# Side-chain changes in a minibinder against a VRR-NUC domain-containing protein

Target, a VRR-NUC domain-containing protein: MKEIVSEKYLERTLSEKLNKCGYAWSIKLLSTFVRGLPDRIILCNGGYVCFVEVKTTGKKPTAIQKFIHERLNKLGFTVFIVDTKESMNEVLEHVKNKSL

Starting binder: QERRKSPEEARRVAAEIFKEYLREIERAGSTKGVDAERFIRRFARELGPNIGEEAARALFRQFVRAMEELQ

A model of the two together, with the target as the first chain:
Amino acid sequence: MKEIVSEKYLERTLSEKLNKCGYAWSIKLLSTFVRGLPDRIILCNGGYVCFVEVKTTGKKPTAIQKFIHERLNKLGFTVFIVDTKESMNEVLEHVKNKSL
Amino acid sequence: QERRKSPEEARRVAAEIFKEYLREIERAGSTKGVDAERFIRRFARELGPNIGEEAARALFRQFVRAMEELQ
Repeated sequence: MKEIVSEKYLERTLSEKLNKCGYAWSIKLLSTFVRGLPDRIILCNGGYVCFVEVKTTGKKPTAIQKFIHERLNKLGFTVFIVDTKESMNEVLEHVKNKSL
Repeated sequence: QERRKSPEEARRVAAEIFKEYLREIERAGSTKGVDAERFIRRFARELGPNIGEEAARALFRQFVRAMEELQ
């Protein structure tokens, strides 16, 4: 049985870990302009950028979110879905690798 | 000019510039009414000491491009 983890927990934990690492930043985006924009942009030392959509375990991106994610992918951005502790750790490792 | 910021300060400044850019788009009702170059120059100036001026400029310019395309 996979542990169900809330969006609130994942968002807080991801932000806390990134704020302390010294090589990357997590910035919450306000999506009042573009519906479906991912929750966060992560800025890495060296100029790498990726987006993160945080979800409670078992929740999936909405149709508008999927459309926007695909548009961002075509522009060269990676968009991660973080909905478990495991997927959160994958992003943290990816960010570390891209920053160092 | 600008000195390297602590990681915490760099994050706060970067977040503020992103927030201000998005707020200006909202105020204008469109990306067309926003002086994106002003924000790109500010981001490059403020974050250049931390991540490299060329990298900072490229990063923010790509974000601007994304917002303009998604409109």

All structures and outcomes here are computed predictions, not measurements.

## E26Y

Would you expect E26Y to destabilise the starting binder's complex with the target?

Prediction: No, stability likely stays about the same, and the starting design remains the baseline. In binder helix 1, E26 only grazes target T32. Tyrosine rests against target F33, but binder R11 and A15 lose contact with target W25 and I27, perhaps offsetting that gain.

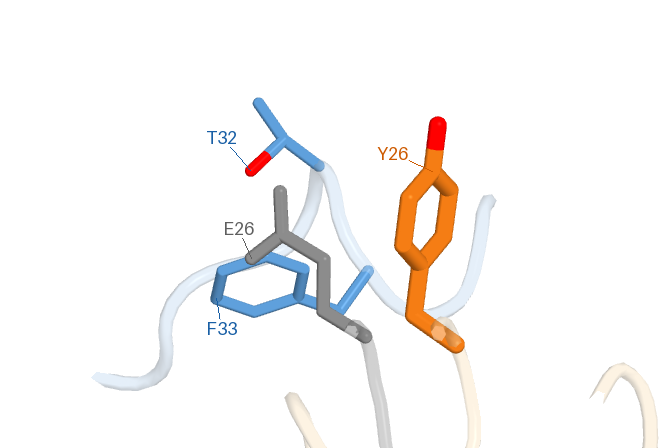
E26Y, with the old side chain gray, the new one orange, and target T32 and F33 blue. Each close-up shows one of several predicted models, with close polar atoms joined by dashes; the text counts only contacts that most of the models share.

## F63D

True or false: the F63D mutant is predicted to outperform the baseline in binding the target.

Prediction: False, it would likely underperform. F63, in binder helix 3, nestles against target L29, I41 and F51. The mutant cannot be placed reliably, plausibly because this hydrophobic patch offers nothing to compensate for burying a charge.

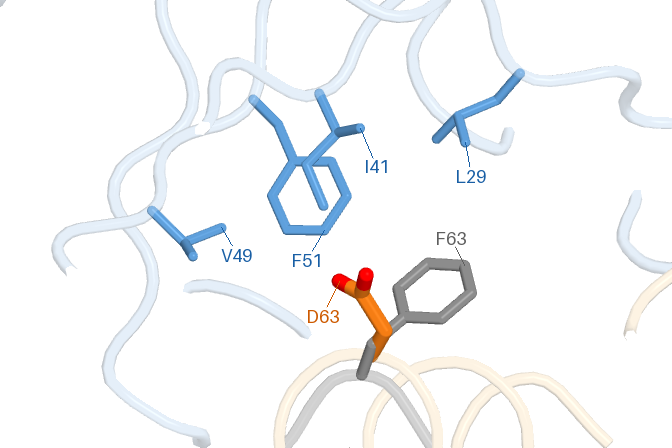
F63D laid onto the baseline pose, with target L29, I41, V49 and F51.

## M67Q

Does M67Q show enhanced predicted affinity over the baseline?

Prediction: No, predicted affinity is diminished. M67, a turn further along binder helix 3, touches target L37. The mutant's position is uncertain, but a polar amide probably suits that leucine less well than methionine does.

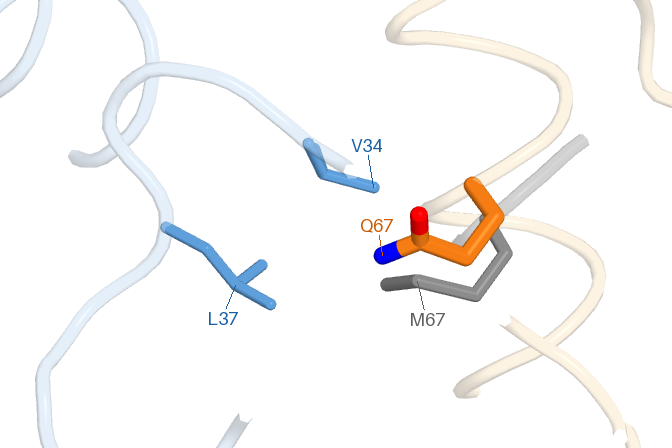
M67Q beside target V34 and L37.

## Q62S

Would you expect Q62S to destabilise the complex?

Prediction: No, stability is likely similar, and the baseline keeps Q62. Both glutamine and serine reach target F77 from helix 3, so the longer side chain seems dispensable here, although binder L59 loses contact with target G47.

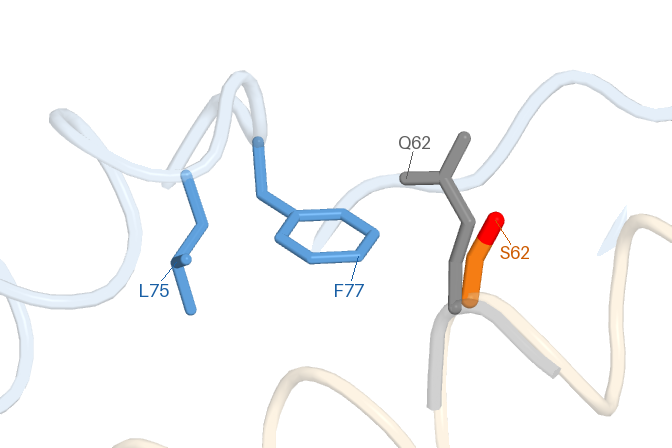
Q62S near target L75 and F77.

## F63N

True or false: F63N is expected to bind better than the baseline.

Prediction: False, it is expected to bind worse. Asparagine replaces the ring that meets target L29, I41 and F51, and no dependable binding mode emerges. Since asparagine is neutral, lost hydrophobic packing could explain both this result and F63D.

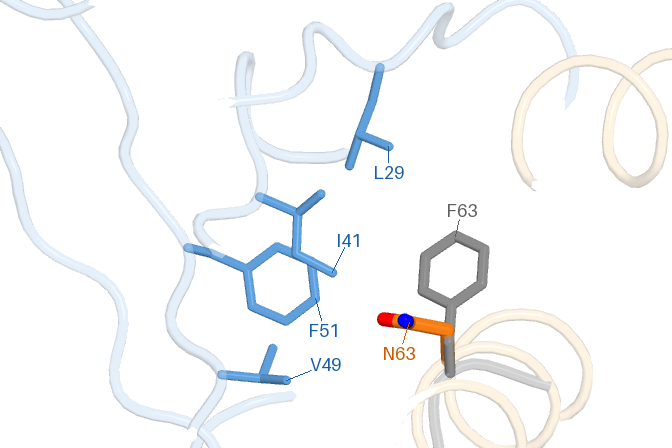
F63N overlaid on the baseline pose, among target L29, I41, V49 and F51.

## L59I

Does L59I enhance computed affinity over the baseline?

Prediction: Yes, computed affinity is greatly enhanced, and this mutant becomes the baseline. Both isomers lie against target L43, G47 and V49 from helix 3. Elsewhere, binder L22 gains contact with target S31, binder R65 reaches target F77, and binder Q62 hydrogen-bonds to the target's G47 backbone. Isoleucine's different branching may seat the helix better on the target's strands.

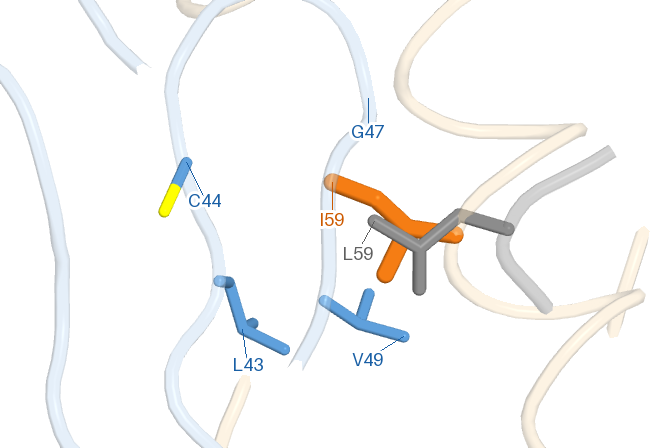
L59I against target L43, C44, G47 and V49.

## A66S

Would you expect A66S to destabilise the complex?

Prediction: Yes, the complex is likely strongly destabilised. A66 in binder helix 3 sits against target F77, whereas serine only brushes target L72, L75 and F77. Binder Q62 also loses its hold on target G47 and V49, and binder A14 leaves target W25. A hydroxyl is probably costly in such nonpolar surroundings.

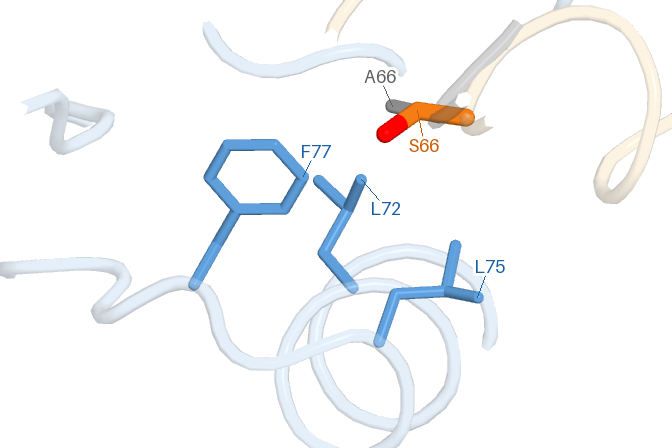
A66S with target L72, L75 and F77.

## L70D

True or false: L70D would beat the baseline in modelled binding.

Prediction: False, it would likely fall far short. L70, at the end of binder helix 3, contacts target V34, I68, R71 and L72. Aspartate leaves the complex without a trustworthy arrangement, suggesting that this site favors hydrocarbon despite the nearby arginine.

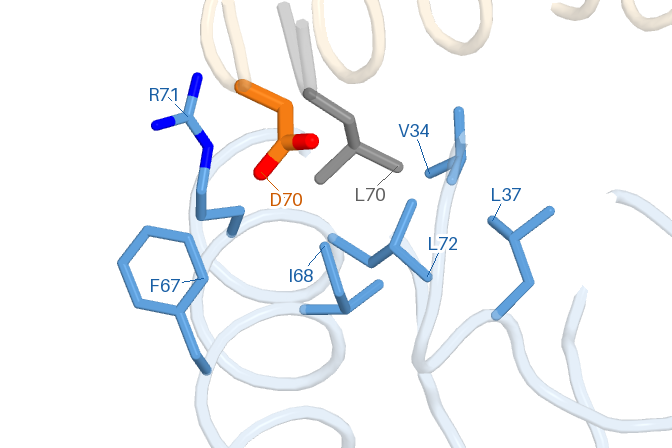
L70D among target V34, L37, F67, I68, R71 and L72.

## K19N

Does K19N show enhanced predicted affinity over the baseline?

Prediction: Yes, predicted affinity rises sharply, and K19N joins L59I in the baseline. The lysine in binder helix 1 has no lasting target contact. Asparagine hydrogen-bonds to the backbone of target K28 and L30 and leans on L30, while binder E26 gains contact with target F33. A short amide that both donates and accepts hydrogen bonds appears well matched to this exposed backbone.

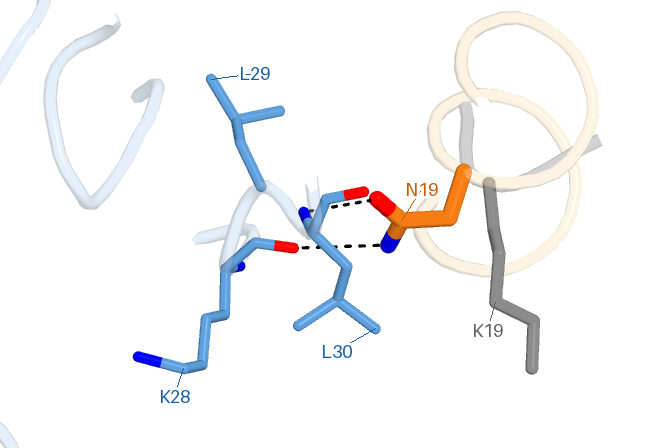
K19N alongside target K28, L29 and L30.

## E26A

Would you expect E26A to destabilise the complex?

Prediction: No, stability likely stays about level, and the baseline keeps E26. Alanine gives up glutamate's hydrogen bond to target T32 but still touches target F33. Binder R11 gains contacts with target N19 and W25, while binder L70 loses target V34. Together with E26Y, this suggests a tolerant position.

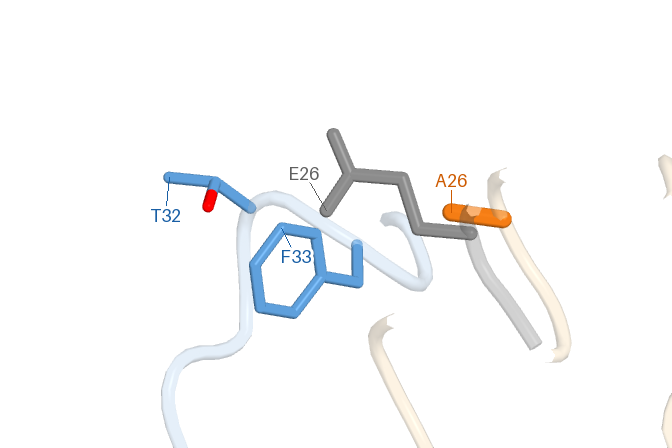
E26A next to target T32 and F33.

## L70E

True or false: L70E is predicted to outperform the baseline in binding.

Prediction: False, it would likely underperform badly. Leucine fits against target V34, I68, R71 and L72, whereas the glutamate mutant has no convincing placement. Its extra reach over aspartate apparently does not make a carboxylate acceptable here.

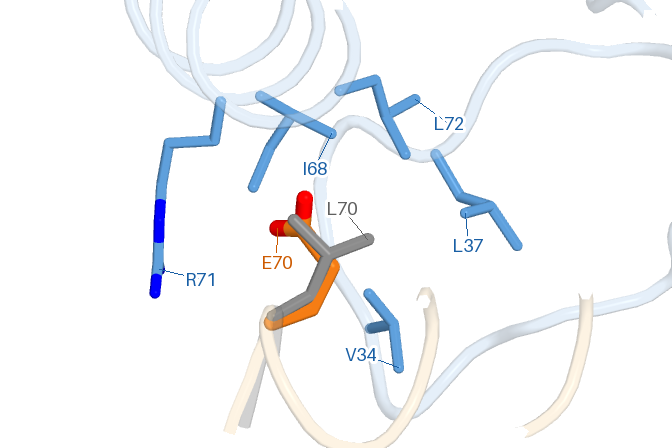
L70E laid onto the baseline pose, with target V34, L37, I68, R71 and L72.

## L47F

Does L47F enhance modelled affinity over the baseline?

Prediction: No, modelled affinity is greatly diminished. L47 in binder helix 2 touches target W25, but phenylalanine finds no consistent target partner. Other contacts rearrange: binder A14 trades target W25 for I27, binder F18 loses I27, and binder F43 and I51 reach target L43 and N45. The larger ring may disturb how the binder's helices fit together.

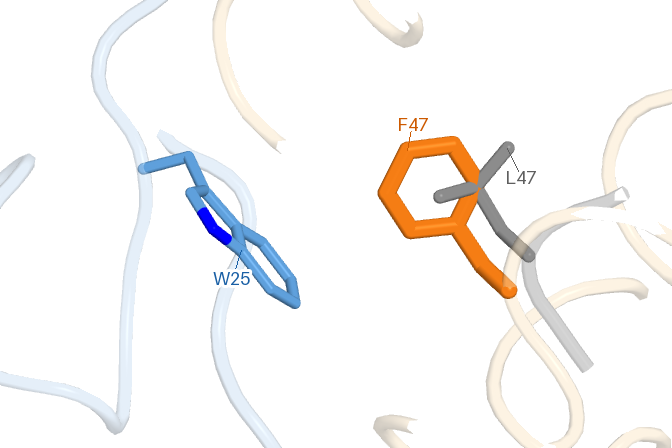
L47F near target W25.

## L70F

Would you expect L70F to destabilise the complex?

Prediction: Yes, the complex is likely much less stable. Phenylalanine still meets target V34, I68, R71 and L72, but its backbone no longer hydrogen-bonds to R71, and binder Q62 loses target V49. The ring may be too bulky, though the contacts alone do not explain so large a drop.

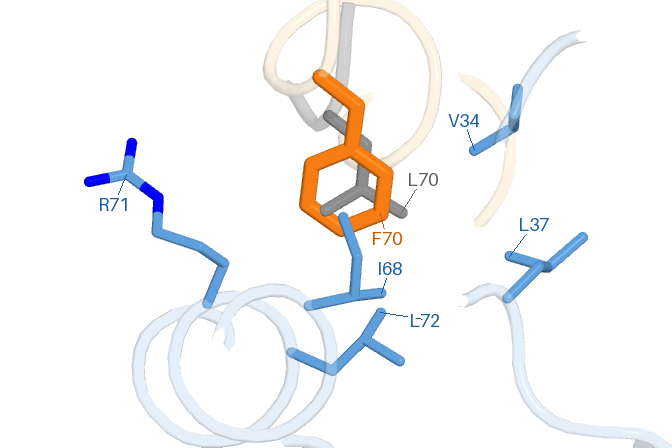
L70F among target V34, L37, I68, R71 and L72.

## L22R

True or false: L22R is expected to bind better than the baseline.

Prediction: False, it is expected to bind far worse. L22 in binder helix 1 contacts target loop residues L29, S31 and L37. Arginine keeps the first two and hydrogen-bonds to the L29 backbone, but loses L37. The new bond probably cannot repay the cost of putting a charge among leucines.

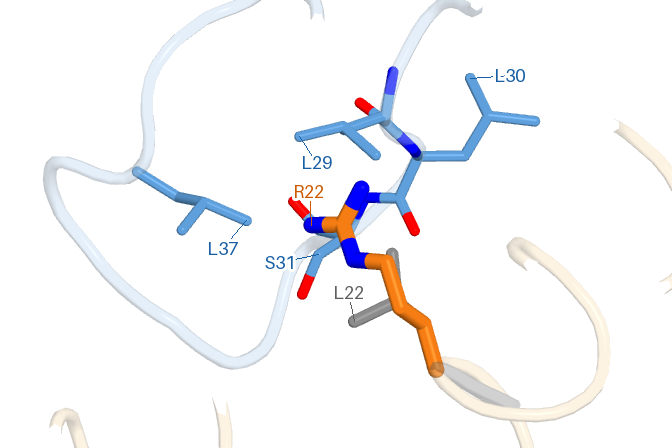
L22R with target L29, L30, S31 and L37.

## I59F

Does I59F show enhanced computed affinity over the baseline?

Prediction: Yes, computed affinity is enhanced, and the baseline now carries F59 with N19. Phenylalanine keeps target L43, G47 and V49 and adds C44. Broader coverage of these strands seems to outweigh the loss of binder A15's contact with target I27 and of hydrogen bonds to target T32 and R71.

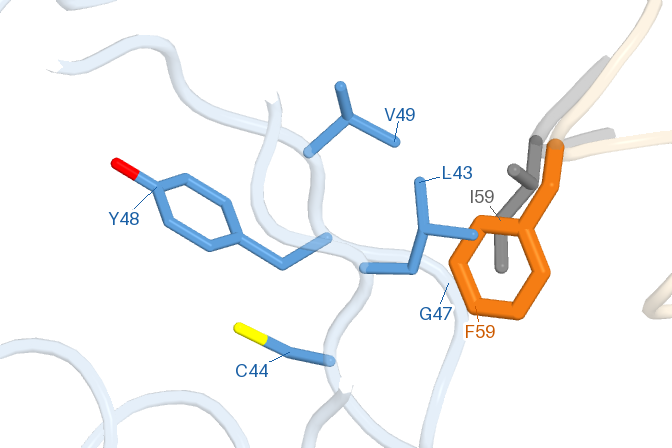
I59F against target L43, C44, G47, Y48 and V49.

## L22H

Would you expect L22H to destabilise the complex?

Prediction: Yes, the complex is likely severely destabilised. Histidine retains target L29 and S31 and hydrogen-bonds to S31 but, like arginine, loses L37. Binder F63 also parts from target F51. Both changes at position 22 suggest that nonpolar contact matters more here than an added hydrogen bond.

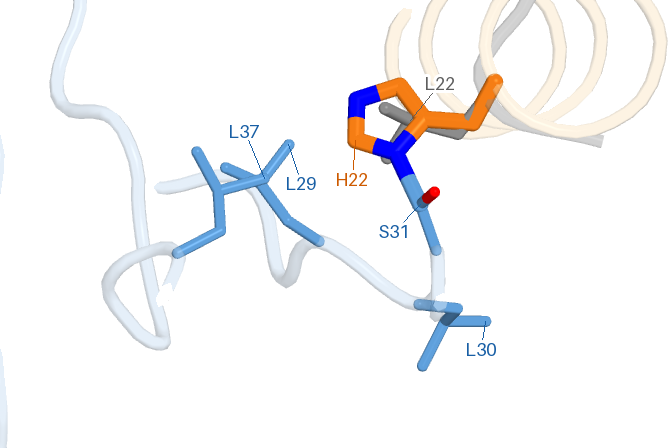
L22H beside target L29, L30, S31 and L37.

## L70V

True or false: L70V would beat the baseline in predicted binding.

Prediction: False, the two would likely tie, so the baseline keeps L70. Valine holds target I68 and L72 while giving up V34 and R71, and nearby gains and losses may balance out. Set against aspartate, glutamate and phenylalanine, this points to a preference for a modest aliphatic side chain.

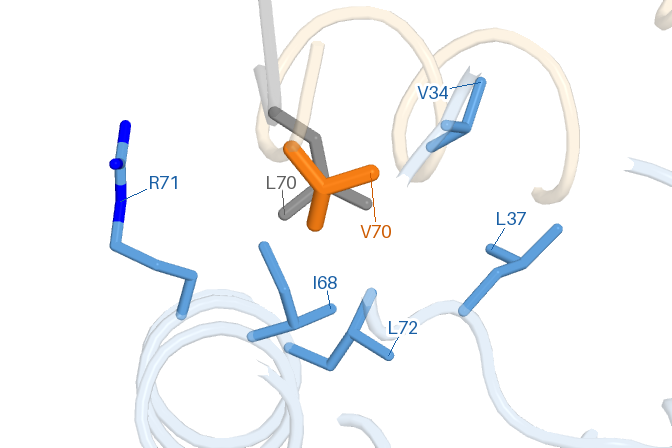
L70V with target V34, L37, I68, R71 and L72.

## F63N on the K19N/L59F baseline

Does F63N enhance predicted affinity over this baseline?

Prediction: No, predicted affinity is greatly diminished. Where phenylalanine presses against target L29, I41 and F51, asparagine merely skims I41, V49 and F51. Binder F18 and R65 also lose target I41 and F77, respectively. The changes at positions 19 and 59 apparently cannot stand in for this ring.

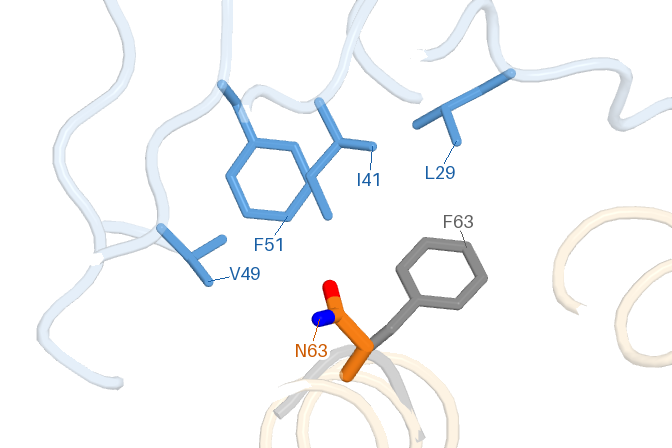
F63N near target L29, I41, V49 and F51.

## What this target wants from a binder

The best design overall is K19N/L59F, predicted to bind far better than the start, with a confidently modelled interface.

Its sequence: QERRKSPEEARRVAAEIFNEYLREIERAGSTKGVDAERFIRRFARELGPNIGEEAARAFFRQFVRAMEELQ

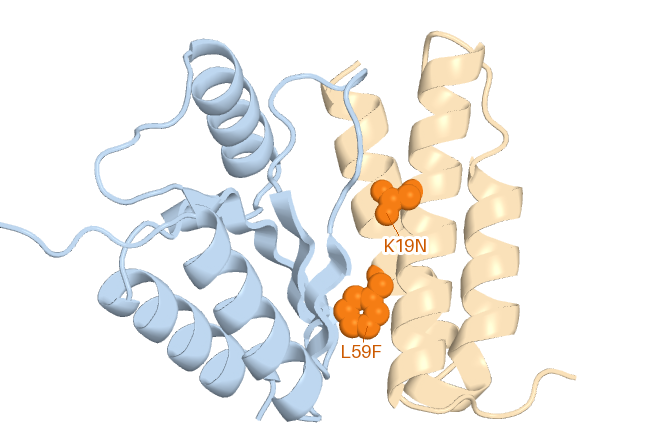
The final complex, with the target pale blue, the binder pale orange, and the K19N/L59F side chains as orange spheres.

The predictions favor a largely hydrophobic face on binder helix 3. At position 59, facing the target's strands, phenylalanine ranks above isoleucine, and isoleucine above leucine. They also favor F63 against target L29, I41 and F51, a small nonpolar A66 against target F77, M67 against target L37, and leucine or valine at 70 against target I68 and L72.

On helix 1, they favor asparagine at 19 to pair with the target's K28 and L30 backbone, and leucine at 22 to reach target L37. On helix 2, leucine at 47 suits target W25. Binder F18 also packs broadly in the model, though no mutant tests it. Binder positions 26 and 62 tolerate the changes tried.

The predictions disfavor polar or charged replacements at binder positions 22, 63, 66, 67 and 70, even where a hydrogen bond forms, and the bulk of phenylalanine at 47 or 70.